A tryptophan on a beta strand marks this site on a bacterial DUF5615 domain-containing protein, alongside a second tryptophan, two leucines and several arginines. The binder is a nanobody (VHH). All structures and outcomes here are computed, with binding judged from modelled interfaces rather than measured.

Target sequence: MSQLILDDQLDVTEVLVPIRKWITAQRLQDLRPGELVRDDRVPEILLTLQSPTFVTIDQDFWDVRLCHPDYCILYFALRDDQQEILPGLLRTLLRRQEFRSRATRMGKVARVGTKAVAYWEFRVRLLKSIQWKIRRRR

Starting nanobody: QVQLQESGGGLVQAGGSLRLSCAASAAGSRLLYAGWYRQAPGKERAAAAAAYKNGGIYAADSVKGRFTISRDNAKNTVYLQMNSLKPEDTAVYYCAAVFEDDDDPAYWGQGTQVTVSS

Predicted starting complex, target first:
Amino acid sequence: MSQLILDDQLDVTEVLVPIRKWITAQRLQDLRPGELVRDDRVPEILLTLQSPTFVTIDQDFWDVRLCHPDYCILYFALRDDQQEILPGLLRTLLRRQEFRSRATRMGKVARVGTKAVAYWEFRVRLLKSIQWKIRRRR
Amino acid sequence: QVQLQESGGGLVQAGGSLRLSCAASAAGSRLLYAGWYRQAPGKERAAAAAAYKNGGIYAADSVKGRFTISRDNAKNTVYLQMNSLKPEDTAVYYCAAVFEDDDDPAYWGQGTQVTVSS
């Protein structure tokens, strides 16, 4: 079973193909062929999978109410015309200790920006953050 | 640089009410998320209530029906109305915020003490 489940709006050429070069990934529609999956049904589908990491650019998925120990949600704060940035940003995120393995990602719902990550963990839903590098001074 | 300032804490008898405020200064964009967290002595800091730009609301089970979160976008301020307070609500309350167009991490306030006496 693929580690990453990509939201259907993500581009095959710009996102899926580059990601598949280094991690298992498939689209949500490939799991449910012929079915239109509404956004409010996505968490239920994730719960039928084994430790999935859901990848999206839909801000509605960055929601503390969605925290659950059996999946991870990664919301990339990118515009639709910026999807080509997503594979590299994802790779940078997964090199972080807090997101490196399938198991350590479970329970997290994250907003991933180009300079930082903000996320919740299921247990106490504390908002946490990570900088990608030392914050520059001006 | 965004800074958050909490106010409105204090000592109150059980059954009473308090209204906490979290004012954001130097914000360059609109609030995407604002949340109130609390830390009781000897416990981890945990979410109590939160509000999103789109109108979505979160409240922990322990405070549902008693705490109401609201926001005043003109003042860049978030409020937590706390009613029917219980001694178990005694904690330092922290405001956290995330802004829409800022790649910076979440911002946190310094905290305000709420003490509920029986």

Numbering is sequential along each chain, not by an antibody scheme. That strand tryptophan, target Trp120, initially meets binder Tyr33 in CDR1, Tyr37 in the framework and Tyr52 in CDR2. Each candidate mutates the baseline, the best nanobody so far, and replaces it only if predicted to bind more tightly.

## Position 103

What happens on changing aspartate 103 to glutamate in CDR3? The candidate is predicted to bind about as tightly as the baseline. Both residues rest against target Lys115, and the longer glutamate adds a salt bridge that brings no evident benefit.

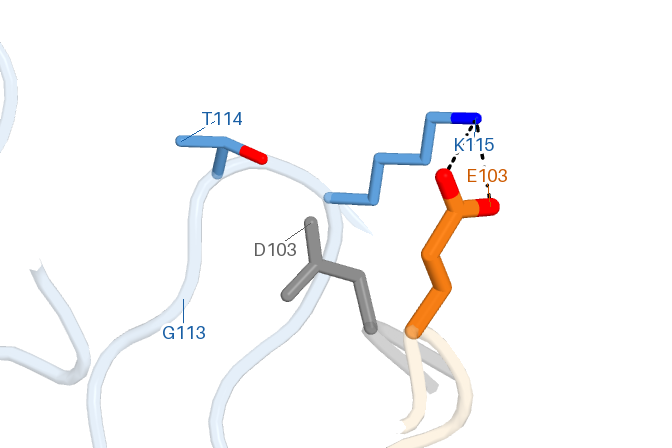
Aspartate 103 to glutamate is shown near target Gly113, Thr114 and Lys115, with the old side chain gray, the new one orange and the target blue. In every panel, a dashed line is a polar contact in that particular model; only those that persist from model to model count as bonds in the text.

## Positions 98 and 99

How does CDR3 respond to valine 98 to tyrosine with phenylalanine 99 to tyrosine? This nanobody is predicted to bind far more weakly. Val98 lies against target Trp62 and Phe99 grazes target Arg111, but the mutant cannot be placed reliably. Crowding at Trp62 is plausible, though neither mutation is tested alone.

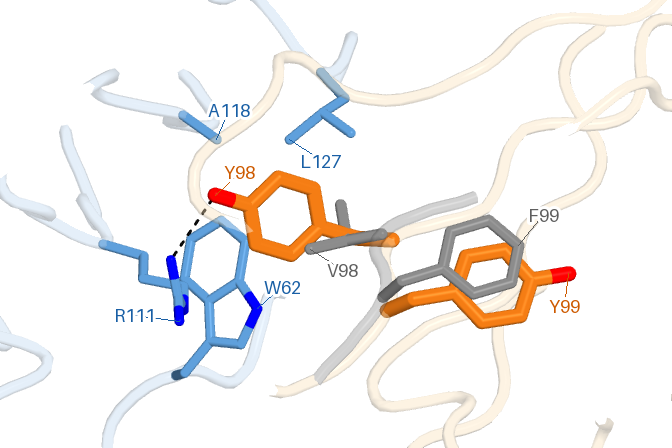
Valine 98 to tyrosine and phenylalanine 99 to tyrosine appear with target Trp62, Arg111, Ala118 and Leu127.

## Positions 53 and 100

What about lysine 53 to serine in CDR2 with glutamate 100 to aspartate in CDR3? Predicted binding is essentially unchanged. Lys53 has no steady partner, whereas Ser53 brushes target Gln59. Asp100 keeps only a light touch on target Arg111, losing Glu100's backbone hydrogen bond, which appears dispensable here.

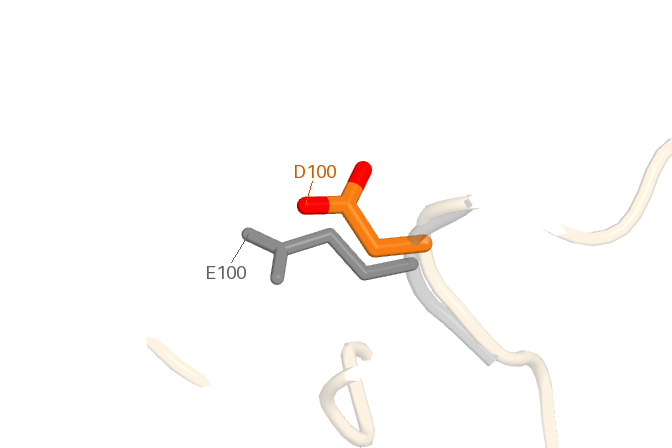
Glutamate 100 to aspartate is shown with no target residue close enough to draw.

## Positions 32 and 99

What follows from leucine 32 to glutamine in CDR1 with phenylalanine 99 to aspartate? The candidate is predicted to bind much more weakly. Leu32 sits against target Gln59, Trp62 and Arg111, and Phe99 skims that arginine. No dependable arrangement emerges with the polar replacements, perhaps because hydrophobic packing is lost at one or both positions.

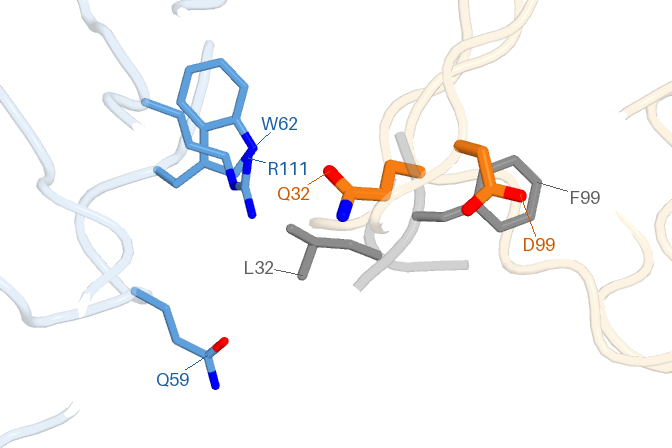
Leucine 32 to glutamine and phenylalanine 99 to aspartate appear with target Gln59, Trp62 and Arg111.

## Positions 104 and 106

How do aspartate 104 to asparagine and alanine 106 to serine fare in CDR3? With both, the nanobody is predicted to bind more tightly, and it becomes the baseline. Position 104 loses its charge and shifts a faint contact from target Ala116 to Gln131. Ala106's packing against target Leu127 gives way to light serine contacts with Leu127 and Ser129. Binder Pro105 gains packing on target Ala116, while binder Glu100 loses its bond to target Arg111. These small exchanges do not clearly explain the gain.

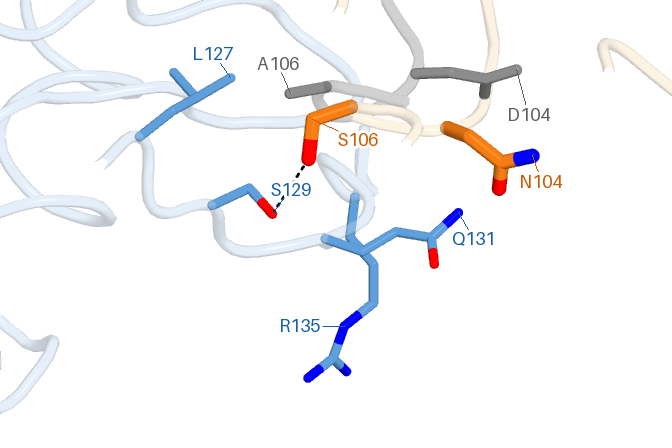
Aspartate 104 to asparagine and alanine 106 to serine appear with target Leu127, Ser129, Gln131 and Arg135.

## Position 33

What does tyrosine 33 to phenylalanine do? The mutant is predicted to bind far more weakly. In the baseline, Tyr33 nestles among target Trp62, Trp120 and Leu127 and hydrogen-bonds to Trp120. Removing just the hydroxyl leaves no convincing complex, suggesting that the bond matters in this setting.

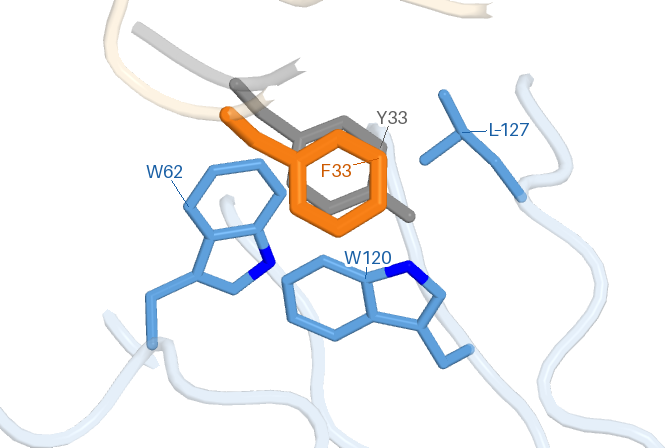
Tyrosine 33 to phenylalanine is shown with target Trp62, Trp120 and Leu127.

## Positions 58 and 98

What comes of tyrosine 58 to aspartate in CDR2 with valine 98 to arginine? This candidate is predicted to bind much more weakly. Tyr58 lies across target Val64, Arg65 and Arg125, and Val98 meets target Trp62. The mutant's placement is uncertain, and burying a charge at either spot could be costly.

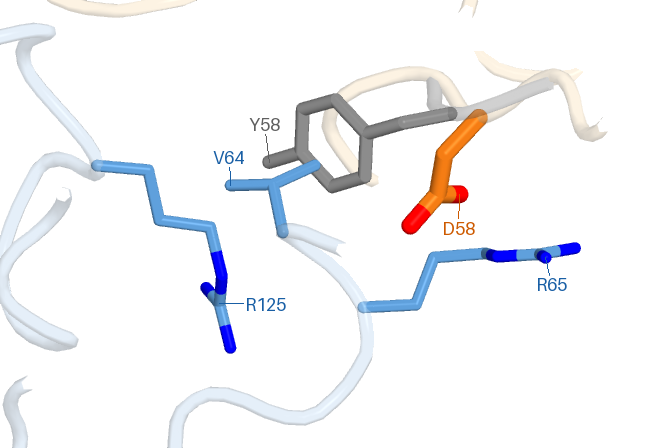
Tyrosine 58 to aspartate is laid onto the baseline's pose beside target Val64, Arg65 and Arg125.

## Positions 33 and 103

And tyrosine 33 to valine with aspartate 103 to arginine? The result is predicted to bind far more weakly. Valine lacks the ring and hydroxyl that Tyr33 offers target Trp120. Asp103 forms a salt bridge with target Lys115 in this baseline, and arginine would put like charges together. Either could contribute, but there is no reliable complex to inspect.

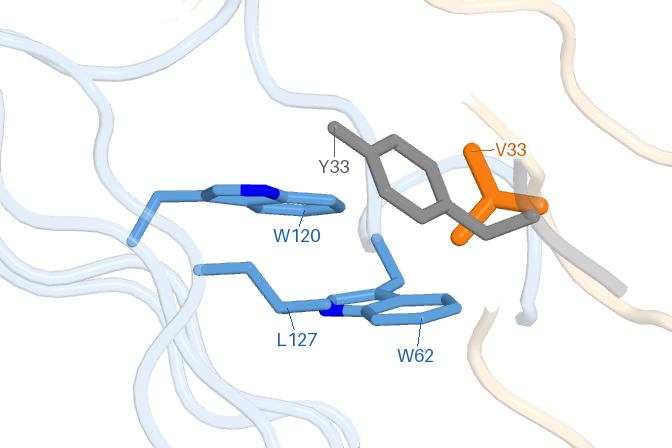
Tyrosine 33 to valine is laid onto the baseline's pose beside target Trp62, Trp120 and Leu127.

## Position 57

Where does isoleucine 57 to threonine in CDR2 lead? The nanobody is predicted to bind about as tightly as before, so isoleucine stays. A glancing contact with target Arg65 becomes a backbone hydrogen bond. The starting design makes such a bond with isoleucine, so threonine is not required for it.

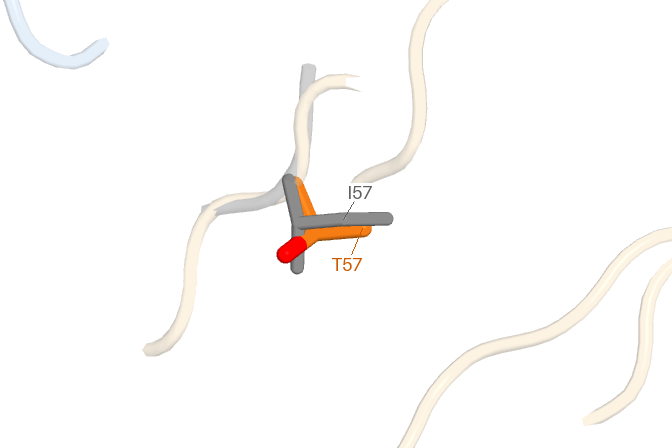
Isoleucine 57 to threonine is shown with no target residue near enough to draw.

## Position 105

What is the effect of proline 105 to tyrosine in CDR3? The candidate is predicted to bind much more weakly. Pro105 fits against the target's strand residues Ala116, Ser129 and Gln131, while the mutant finds no trustworthy fit. Tyrosine may be too bulky, or the loop may need proline's rigidity.

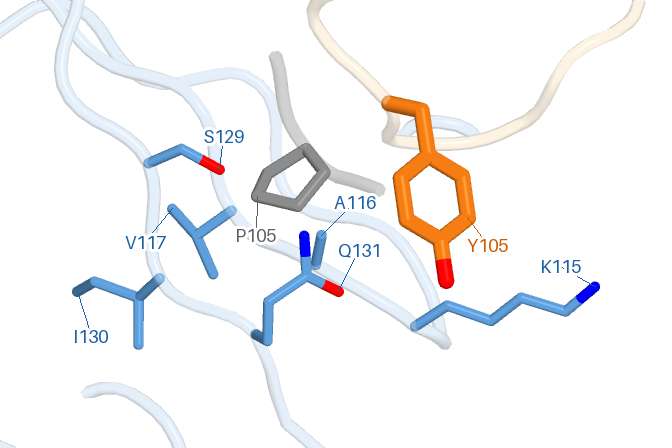
Proline 105 to tyrosine appears with target residues including Ala116, Ser129 and Gln131.

## Position 105 with leucine

How does proline 105 to leucine compare with the baseline? It too is predicted to bind far more weakly. No credible arrangement replaces proline's contacts with target Ala116, Ser129 and Gln131. Hydrophobicity alone seems insufficient, pointing to proline's compact shape or backbone constraint.

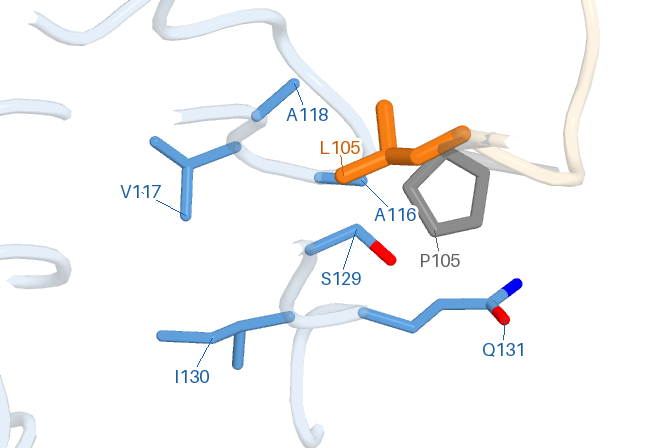
Proline 105 to leucine appears with target residues including Ala116, Ser129 and Gln131.

## Position 104

What happens with asparagine 104 to leucine? Predicted to bind more tightly, this candidate becomes the baseline. Asn104 grazes target Gln131, and Leu104 only grazes target Ala116. Elsewhere, binder Phe99 and Glu100 gain backbone hydrogen bonds to target Arg111, and binder Asp102 settles against target Ala77, while binder Pro105 loses packing on target Ala116 and Ser129. The benefit may come from a repositioned CDR3.

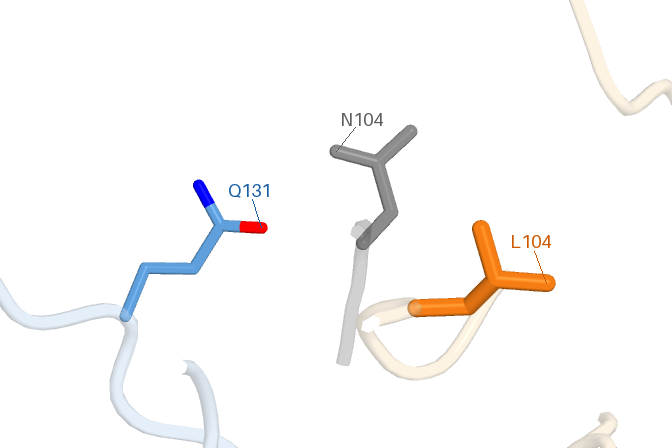
Asparagine 104 to leucine is shown with target Gln131.

## Positions 57 and 105

What do isoleucine 57 to methionine and proline 105 to arginine do together? The mutant is predicted to bind much more weakly. In this baseline, Ile57 has a backbone hydrogen bond to target Arg65 and Pro105 rests on target Gln131. The new contacts cannot be assigned. Earlier candidates make proline's loss the likelier cause, though methionine is untested alone.

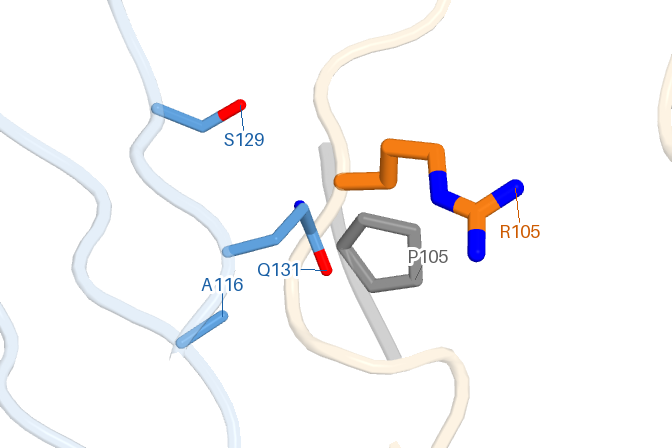
Proline 105 to arginine is shown with target Ala116, Ser129 and Gln131.

## Positions 58 and 101

How about tyrosine 58 to phenylalanine with aspartate 101 to serine in CDR3? This nanobody is predicted to bind far more weakly. Tyr58 covers target Val64, Arg65 and Arg125, and Asp101 just reaches target Arg111. The mutant keeps the ring yet has no reliable placement, which these contacts do not readily explain.

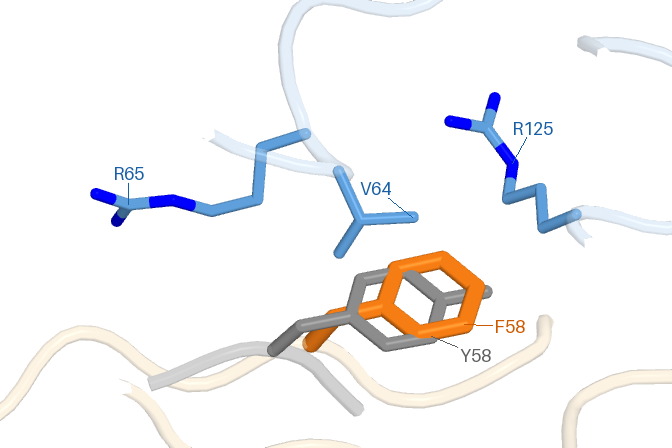
Tyrosine 58 to phenylalanine is shown with target Val64, Arg65 and Arg125.

## Positions 33 and 58

What results from tyrosine 33 to aspartate with tyrosine 58 to phenylalanine? The candidate is predicted to bind much more weakly. Tyr33's contacts with target Trp62 and Trp120, and Tyr58's with target Val64, Arg65 and Arg125, give way to an uncertain complex. A charge probably suits the tryptophans poorly, though Phe58 may also contribute.

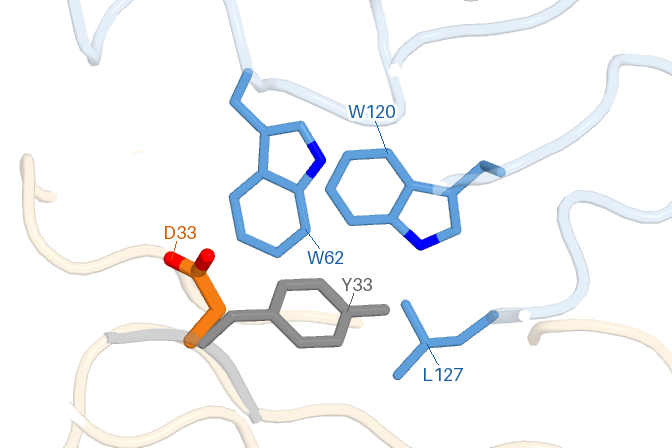
Tyrosine 33 to aspartate is laid onto the baseline's pose beside target Trp62, Trp120 and Leu127.

## Positions 33 and 52

How does tyrosine 33 to phenylalanine fare alongside tyrosine 52 to threonine? The nanobody is predicted to bind more tightly, and both mutations are kept. Phe33 gives up the hydrogen bond to target Trp120 but packs against both tryptophans and adds target Val64 and Leu127. Thr52 retains target Asp63 and Trp120 while releasing Trp62 and Val64, including a hydrogen bond to the Val64 backbone.

Elsewhere, binder Tyr37 trades its bond to target Trp120 for packing on Arg125, and binder Asp103 and Pro105 gain contacts with target Gln131 and Ala116, respectively. Binder Leu32 loses its packing on target Trp62, and binder Ile57 its bond to target Arg65.

Phe33 alone is strongly disfavored in the earlier baseline, so the smaller Thr52 may give its ring room to settle. However, Thr52 is never tested alone, and Leu104 is now present too.

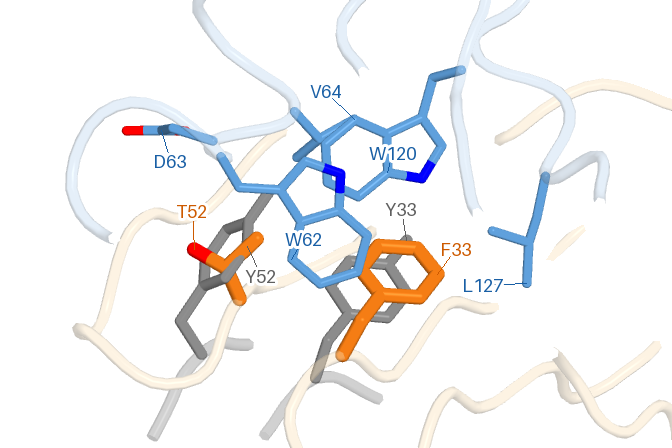
Tyrosine 33 to phenylalanine and tyrosine 52 to threonine appear with target Trp62, Asp63, Val64, Trp120 and Leu127.

## What this target wants

The best design combines tyrosine 33 to phenylalanine, tyrosine 52 to threonine, aspartate 104 to leucine and alanine 106 to serine. Its interface is modelled with confidence, and it is predicted to bind far more tightly than the starting nanobody.

Final nanobody: QVQLQESGGGLVQAGGSLRLSCAASAAGSRLLFAGWYRQAPGKERAAAAAATKNGGIYAADSVKGRFTISRDNAKNTVYLQMNSLKPEDTAVYYCAAVFEDDDLPSYWGQGTQVTVSS

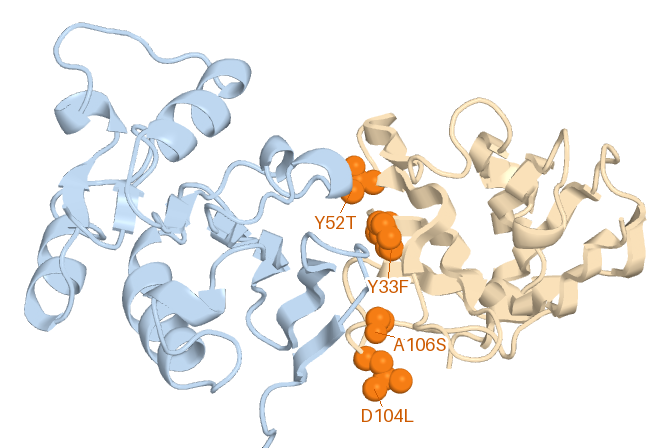
The whole complex shows the target in pale blue and the binder in pale orange, with side chains that differ from the start as orange spheres.

The predictions favor hydrophobic cover for target Trp62, Trp120 and Leu127, supplied by an aromatic ring at binder position 33 and a compact valine at 98. Phenylalanine at 33 is favored only in the design that also has Thr52 and Leu104. In CDR3, they favor Pro105 against the target's strands, flanked by Leu104 and Ser106. That serine ends up hydrogen-bonded to target Ser129, though its separate contribution is unknown.

The framework also carries much of the modelled interface, although no candidate varies it. Binder Tyr37, Arg45, Ala46, Ala47 and Trp108 line the target loop from Val124 to Leu127, and binder Glu44 forms a salt bridge with target Arg123.

The predictions argue most directly against replacing Pro105. They also disfavor candidates with a nonaromatic residue at 33, a large one at 98, polar ones at 32 and 99, or a replacement for Tyr58, though that evidence comes entirely from paired mutations.